Pairing a minibinder with the edge of a ShlB-family protein

The surface this binder covers is an extended stretch near the start of the target chain: a positively charged loop, then a strand that runs through small serines and alanines to a cluster of aromatic residues. The target is a ShlB/FhaC/HecB family hemolysin secretion/activation protein from Enterobacterales, possibly just one domain of it.

The target sequence: MPRSKFRRFSASASWFYPMTSTVYWLTAAWGQTTPDRLYASEQLSVGGQYSVRGLKEQYLSGNRGGYWRNELTWQWMTVPGVGAFSATGALDTGHVMRQKGITDGGTLTGASVGLELTGRRLSQALTLGMPLSYPDRLSPDKHVVYWQATVSL

The starting binder, 65 residues long: EREIEIIFKSEELPGGRRRYVLEIFITPGGSRFFLRLEFYSSDSDDEAAAELMLAIAAAVEEAAR

This is the structural model for those sequences.
Amino acid sequence: MPRSKFRRFSASASWFYPMTSTVYWLTAAWGQTTPDRLYASEQLSVGGQYSVRGLKEQYLSGNRGGYWRNELTWQWMTVPGVGAFSATGALDTGHVMRQKGITDGGTLTGASVGLELTGRRLSQALTLGMPLSYPDRLSPDKHVVYWQATVSL
Amino acid sequence: EREIEIIFKSEELPGGRRRYVLEIFITPGGSRFFLRLEFYSSDSDDEAAAELMLAIAAAVEEAAR
């Protein structure tokens, strides 16, 4: 049993910076590396809502890589009795290292913009994402739309 | 001057594997910085990873003095 297949190192970092009382910047990064050739269940994925926004069903997988996410949020209005209105722009990029026999790797870059209403019992968010750059072998949709509603009781 | 919190964890996982985690929180003014390092290991040779993480924690504490 090769014991080196169980060695995996990962790191994540984030920095939240309130630029003003209503404008916030959040930057975050995550990465993984290993000296081993991992089986698929231990590989990382890059592409999608939680790594590089703007891509759906088109992603890269491998043993080594990571992503970097950047968000700028503006809470432009609060309406008493209704809630807070915010807009978020995001720019994300990620990379998977090429490994022969495992993955061709590559770099993904995507962007999104979204609007959110955060009310007392109901919150809604609408997000439009798009791929900006990707390997030629991928054929992502030009746009991805997400809508989410959360009810608090 | 700065608020710094450092947490080191060592966890035993099923199958005799171990996970070492170092978390560092730094809150200068109104901003928040977070760093998490994680290492998975299946062998006692992995004590070197734990020693490295503890050395990093000590270096951060010294720099914060």

All structures and binding effects here come from computer prediction, not laboratory measurement.

The binder lays its third strand antiparallel to the target's strand. Binder residues R32, F34, R36, E38 and Y40 form backbone hydrogen bonds with target residues F16, S14, S12, S10 and R8, respectively. Each variant is built on the current lead and compared with it, beginning with the starting design.

What happens to binding in the D46→E variant? It likely goes down. The binder's D46 sits in a loop and forms a salt bridge with the target's R7. Glutamate keeps the charge but makes no steady contact, which suggests that the bridge depends on aspartate's shorter reach.

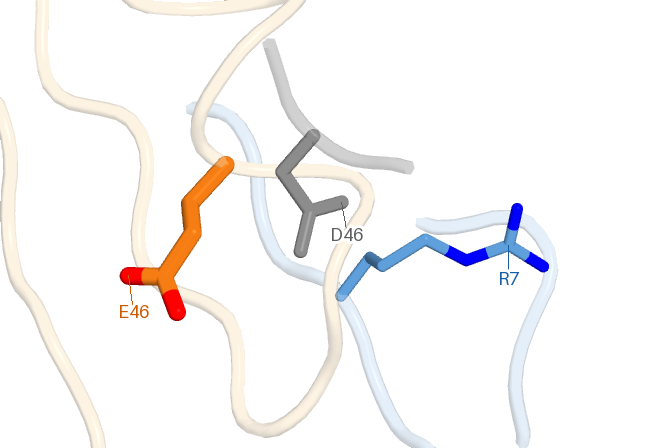
D46→E near target R7, with the old side chain gray, the new one orange and target residues blue. Dashes in these pictures mark polar contacts in a single prediction; the discussion ignores those that don't recur across predictions.

Should L37→Q + Y40→I be considered a gain-of-binding variant? No, it is predicted to lose binding. In the binder's third strand, L37 rests against target F9 and A11, while the polar glutamine reaches only F9. I40 keeps the backbone bond to target R8 but moves its packing from R8 to F6. Binder E38 gains a hydrogen bond to target S10, and binder S42 loses touch with F6. Weaker hydrophobic packing at 37 is a plausible cause, though the two replacements cannot be separated here.

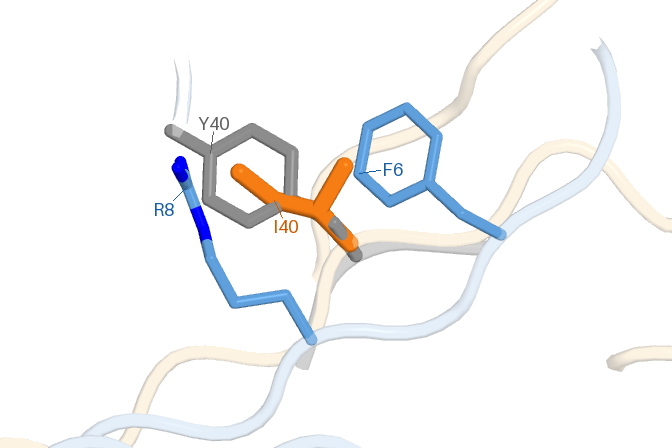
Y40→I beside target F6 and R8.

If S31→L + R36→N + D45→W were made, would binding suffer? Yes, predicted binding would suffer badly. In the lead, the binder's loop residue S31 leans on target Y17, R36 pairs with target S12, and D45, in another loop, has no steady partner. The variant cannot be placed on the target with confidence. Asparagine is a poor strand former and might unsettle the pairing, but any of the three could contribute.

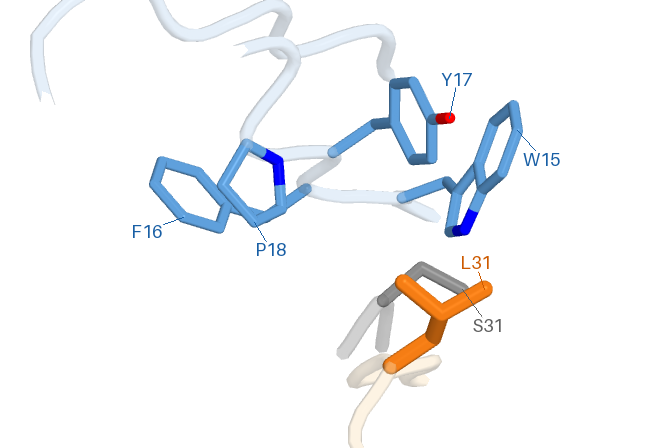
S31→L near target W15, F16, Y17 and P18.

Could L35→E give the binder a tighter hold on the target? No, a much looser hold is expected, with no reliable bound arrangement. L35 lies midway along the pairing strand and only grazes target S12 and A13, so its contacts say little about a loss this large. It shares a face with the binder's hydrophobic F33 and L37, and a charge there may disrupt the binder's own packing.

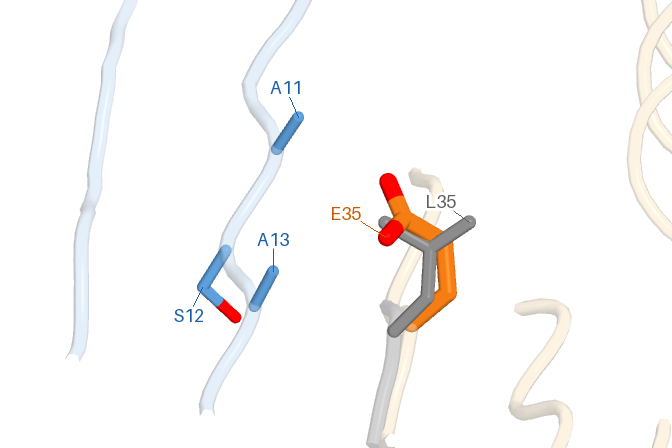
L35→E, laid onto the earlier design's pose, with target A11, S12 and A13.

How does binding change in the R32→K + E38→L variant? It likely falls, and the binder's position becomes uncertain. Both strand residues make backbone bonds, R32 to target F16 and E38 to target S10, which the new residues could in principle keep. Leucine does remove a negative charge near the target's arginines, a possible but unisolated cause.

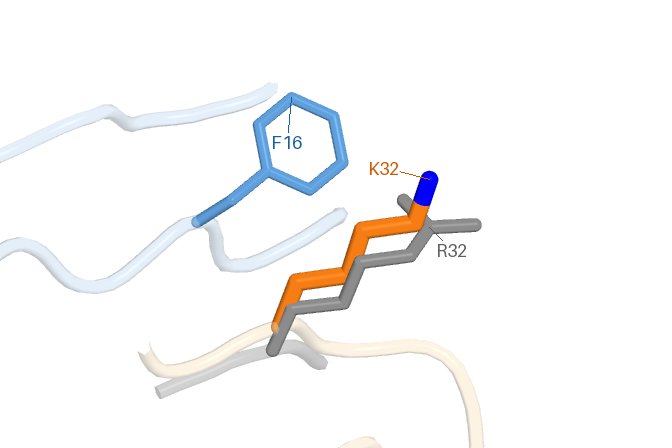
R32→K beside target F16.

Does R36→E + L37→I + D46→R count as a gain-of-binding variant? No, the predicted loss is large, and no trustworthy complex emerges. The replacements affect the residue paired with target S12, the leucine covering target F9 and A11, and the salt bridge to target R7. Arginine at 46 would put like charges together, although the other two changes may matter as well.

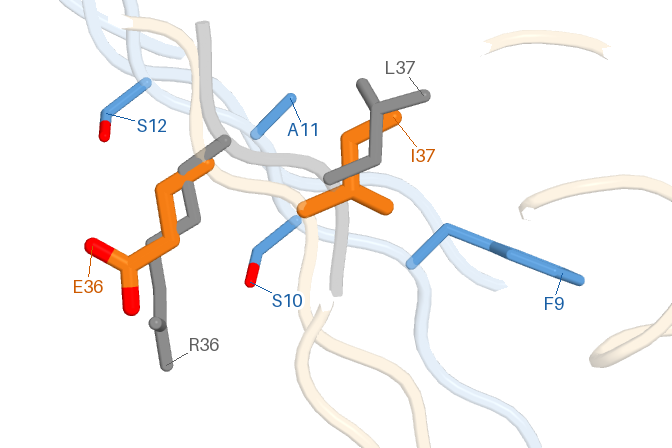
L37→I and R36→E along target F9, S10, A11 and S12.

Would binding suffer if D46→V were made? Yes, it is expected to weaken. Valine cannot form the salt bridge to target R7 and finds no other lasting contact. Taken with the glutamate result, this suggests that the binder's loop benefits from both the charge and the length of aspartate.

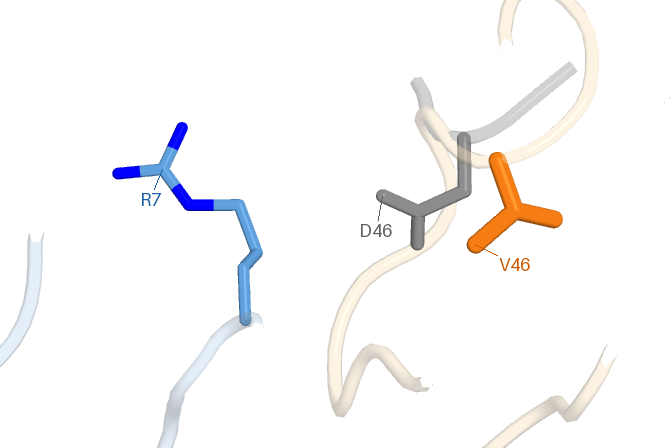
D46→V near target R7.

Could F39→Y tighten the binder's hold? Yes, the modelled hold is tighter, and this variant becomes the current lead. Tyrosine lies against target R7 and F9, just as phenylalanine does, and the binder's D43 gains a salt bridge with target K5. The added hydroxyl may suit a spot bordered by both a charged side chain and an aromatic ring, though no hydrogen bond from it to the target appears.

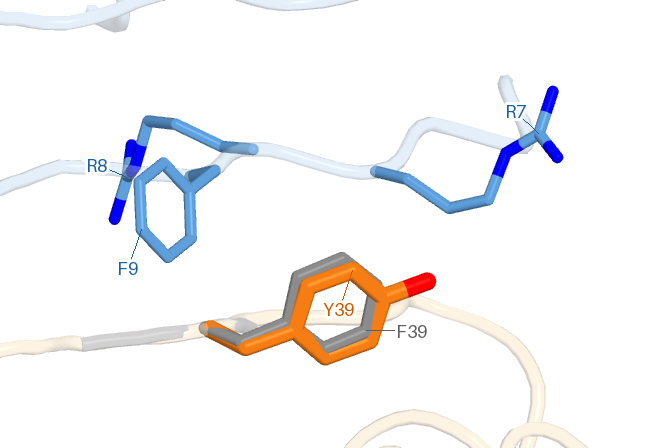
F39→Y against target R7, R8 and F9.

What happens to binding with G30→A + F34→L + E38→K? It likely drops. In the binder's loop, A30 settles against target P18, which glycine only brushes, and binder F33 picks up target A13. L34 and K38 keep their backbone bonds to target S14 and S10. The added packing does not explain a loss, but placing a positive lysine near target R8 might.

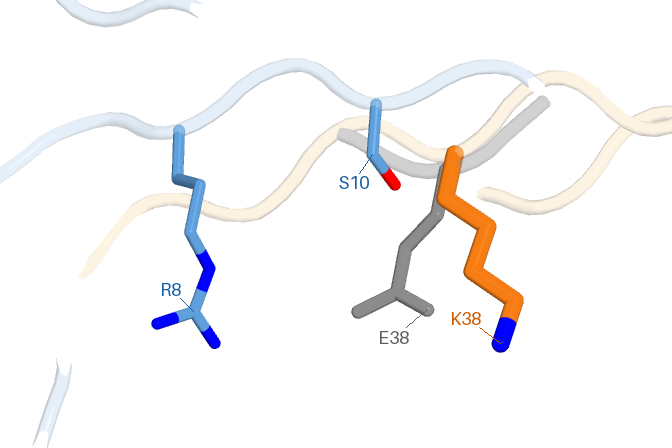
E38→K near target R8 and S10.

Should E38→W + Y40→A be considered a gain-of-binding variant? No, it is predicted to lose a great deal, and its placement is unreliable. In the lead, E38 pairs with target S10, while Y40 pairs with target R8 and covers F6. Alanine is probably too small to provide that cover, and tryptophan puts a bulky ring where an acid was. Either could be damaging.

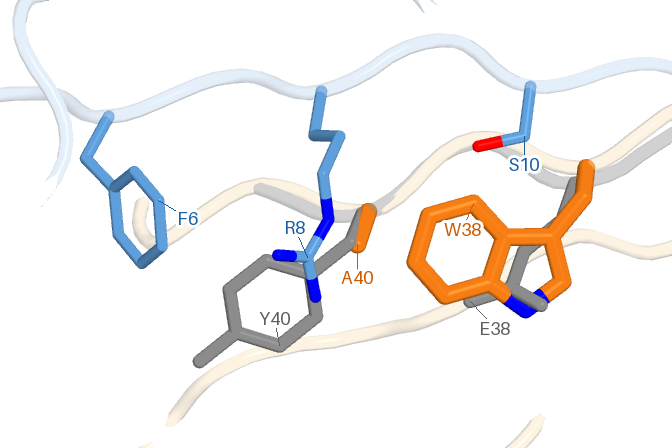
E38→W and Y40→A near target F6, R8 and S10.

If F34→Y + D43→Y were made, would binding suffer? No, it is predicted to hold about steady, so the lead stays. Y34 keeps the backbone bond to target S14. In the binder's loop, Y43 gives up the salt bridge with target K5 for a hydrogen bond to R3 and packing against K5, F6 and R7. The new contacts may roughly offset the lost charge pair.

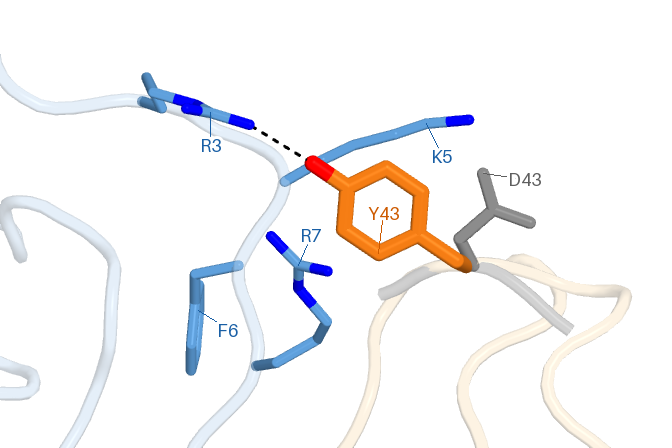
D43→Y among target R3, K5, F6 and R7.

Could L35→H + E38→D + Y39→F give the binder a tighter hold? No, the computed hold is far looser, with no dependable docking. The variant shortens the acid opposite target S10, removes the hydroxyl near target R7 and F9, and puts a polar ring at 35. That last replacement echoes L35→E, although it is not isolated here.

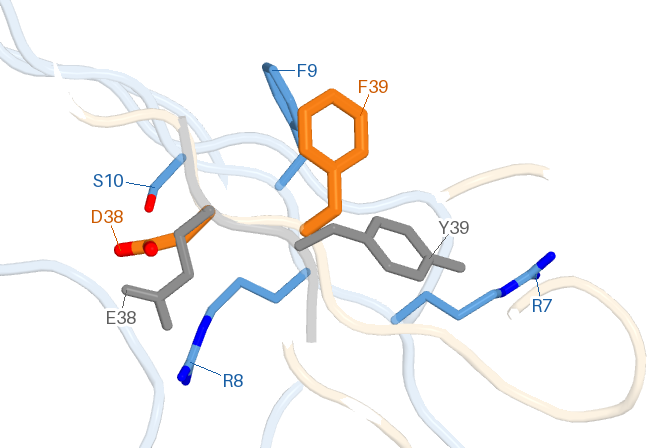
E38→D and Y39→F, laid onto the earlier design's pose, with target R7, R8, F9 and S10.

Where does binding go in the S31→P + R32→K + L35→H variant? It likely goes sharply down, and the complex is again uncertain. In the lead, S31 touches target Y17, and R32 both pairs with and leans on target F16. Proline could distort the entrance to the strand. Still, all three variants that put a polar residue at 35 fare very poorly, which points to a need for something hydrophobic there.

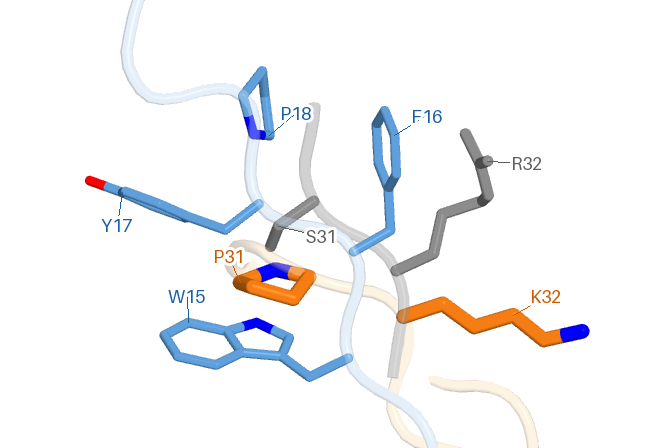
R32→K and S31→P, laid onto the earlier design's pose, near target W15, F16, Y17 and P18.

Is E38→A + D43→S a gain-of-binding variant? No, binding is predicted to decline. A38 preserves the backbone bond to target S10, but S43 loses the salt bridge with target K5 and gains nothing steady. Two negative charges disappear beside a positive stretch of the target, so reduced attraction is a reasonable reading.

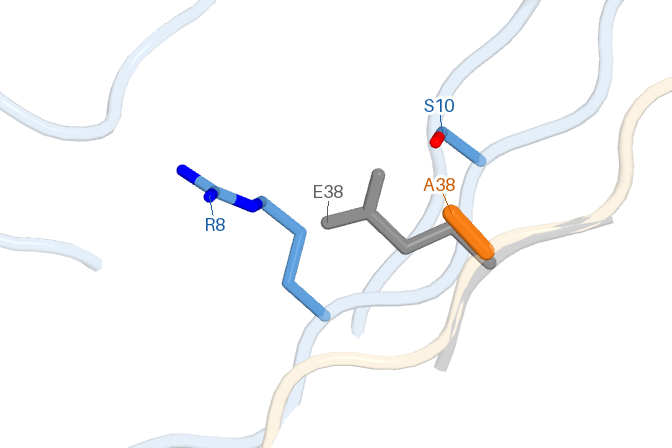
E38→A near target R8 and S10.

If S31→E + Y39→F were made, would the binder lose ground? Yes, its predicted binding would weaken. E31 reaches target W15 as well as Y17, and F39 still lies against target R7 and F9, so the contacts show no obvious defect. Undoing the helpful tyrosine replacement probably contributes, leaving the effect of E31 unclear.

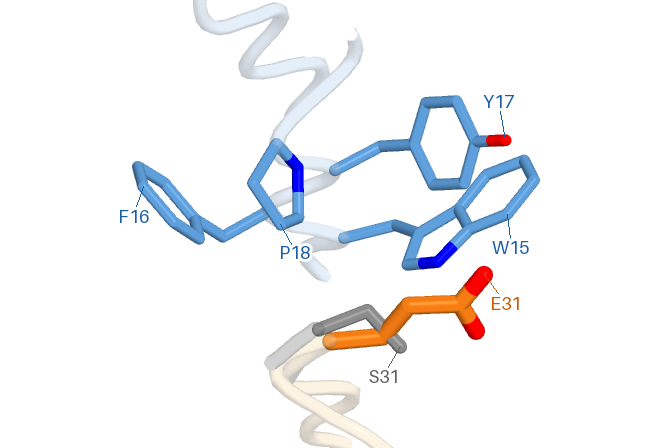
S31→E near target W15, F16, Y17 and P18.

Could F34→Y + Y40→I strengthen the binder's hold? Yes, a tighter hold is predicted, and both replacements enter the current lead. The backbone bonds to target S14 and R8 remain, and I40 covers target F6 as tyrosine does. The gains lie elsewhere: R17, on the binder's second strand, meets target F6 and forms a salt bridge with E42 in a target helix, while binder E38 adds a hydrogen bond to target S10.

That bond to S10 appears in both variants that introduce I40, so the smaller side chain may let its neighbors settle differently. Neither replacement is tested alone, however.

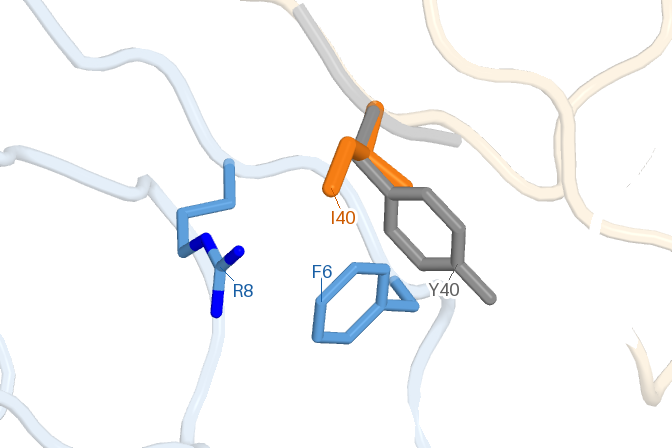
Y40→I beside target F6 and R8.

What happens to binding in the R32→S + Y39→V + D43→G variant? It likely falls a long way. S32 keeps its backbone bond to target F16 but loses the side-chain packing. Y39 spans target R7, R8 and F9 in this lead, whereas valine reaches only F9. Position 43 has no steady contact before or after.

Binder I40 also shifts from target F6 to R8, binder S42 loses a backbone bond to F6, and binder R19 comes close to the like-charged target R8. Smaller side chains and a more flexible loop seem to loosen both ends of the interface.

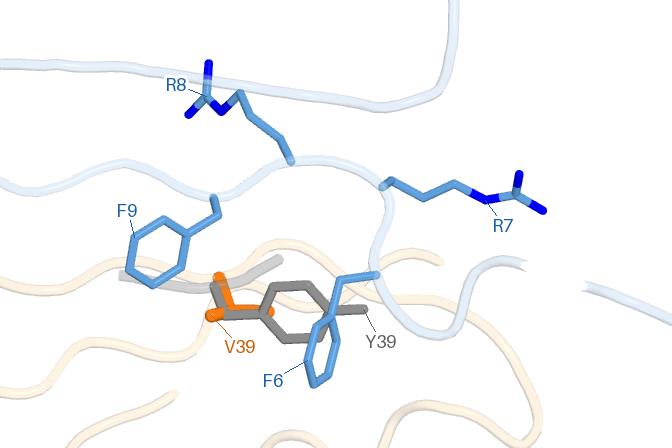
Y39→V near target F6, R7, R8 and F9.

Should S41→T + D43→E + M53→F be considered a gain-of-binding variant? Yes, it gains predicted binding, and all three replacements join the current lead. T41, at the end of the strand, only skims target F6 and R7, as serine does. The longer E43 rests against target K5 and R7, where aspartate has no steady contact. From the binder's helix, F53 packs against target F9, which methionine hardly reaches. The extra reach at 43 and 53 could explain the gain, but the credit cannot be divided.

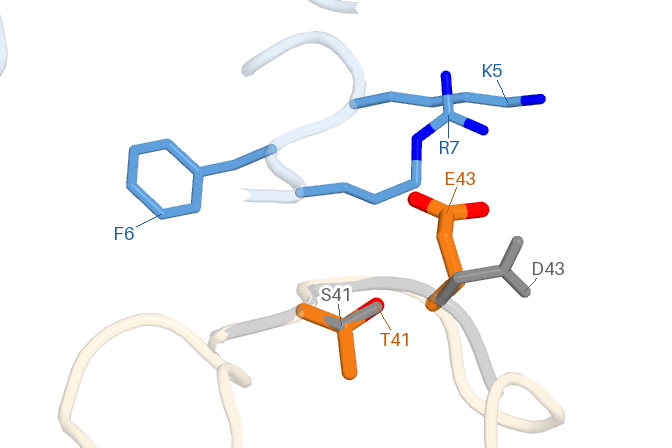
D43→E and S41→T beside target K5, F6 and R7.

If L37→I + E38→K + E43→N were made, would binding suffer? Yes, a steep loss is predicted. In the lead, E38 forms a salt bridge with target R8 and an extra hydrogen bond to S10, while lysine keeps only the backbone bond. I37 moves from target A11 to F9, and N43 retains target K5 but loses R7. Binder Y39 and S42 also lose their packing with target R8 and F6, respectively. Reversing the charge beside R8 is a likely contributor.

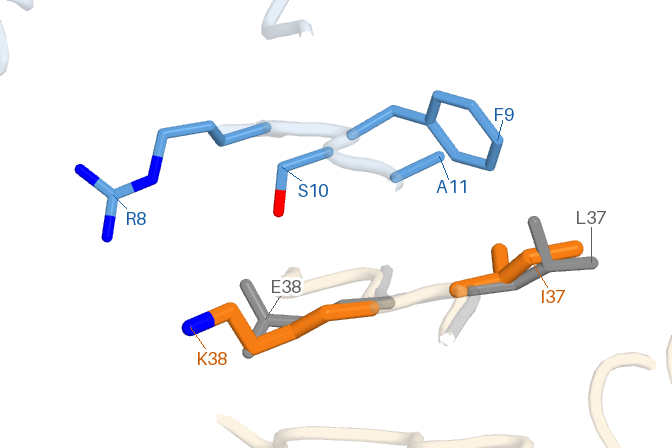
E38→K and L37→I along target R8, F9, S10 and A11.

The best design overall carries F34→Y + F39→Y + Y40→I + S41→T + D43→E + M53→F. Its predicted binding is far better than that of the start, and its interface is modelled with confidence.

The final binder sequence: EREIEIIFKSEELPGGRRRYVLEIFITPGGSRFYLRLEYITSESDDEAAAELFLAIAAAVEEAAR

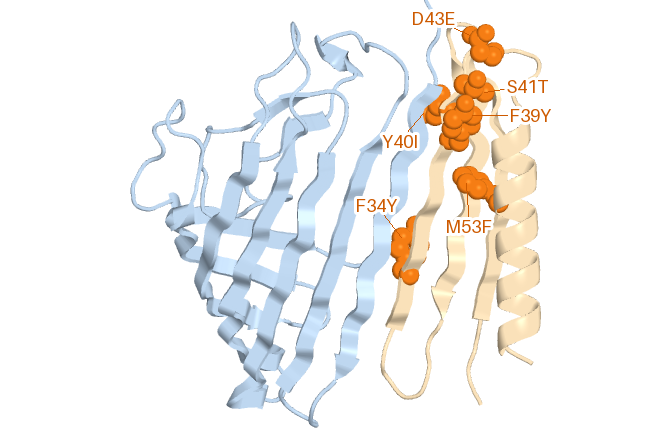
The whole final complex, with the target pale blue, the binder pale orange and the side chains that differ from the start as orange spheres.

The predictions favor a binder that pairs its backbone with the target's strand through positions 32, 34, 36, 38 and 40, and then covers the target's aromatic residues. Binder R32 lies against target F16, F33 against W15 and S31 against Y17. Tyrosine at 39 spans target R7 to F9 and does better than phenylalanine in a direct comparison. The best design adds phenylalanine at 53 for target F9 and isoleucine at 40 for F6, with R17 and S42 also meeting F6. Leucine remains the favored choice at 37, over target A11, and at 35, despite its slight contact.

Near the target's basic residues, the predictions favor acids of suitable length: glutamate at 38 for R8 and S10, glutamate at 43 for K5 and R7, and aspartate at 46. Every variant that replaces E38 fares worse, though always alongside other changes. The clearest things to avoid are a charge at 35 and replacing D46. Variants with other polar residues at 35, positive charges at 38 or very small side chains at 39 and 40 argue against those choices too.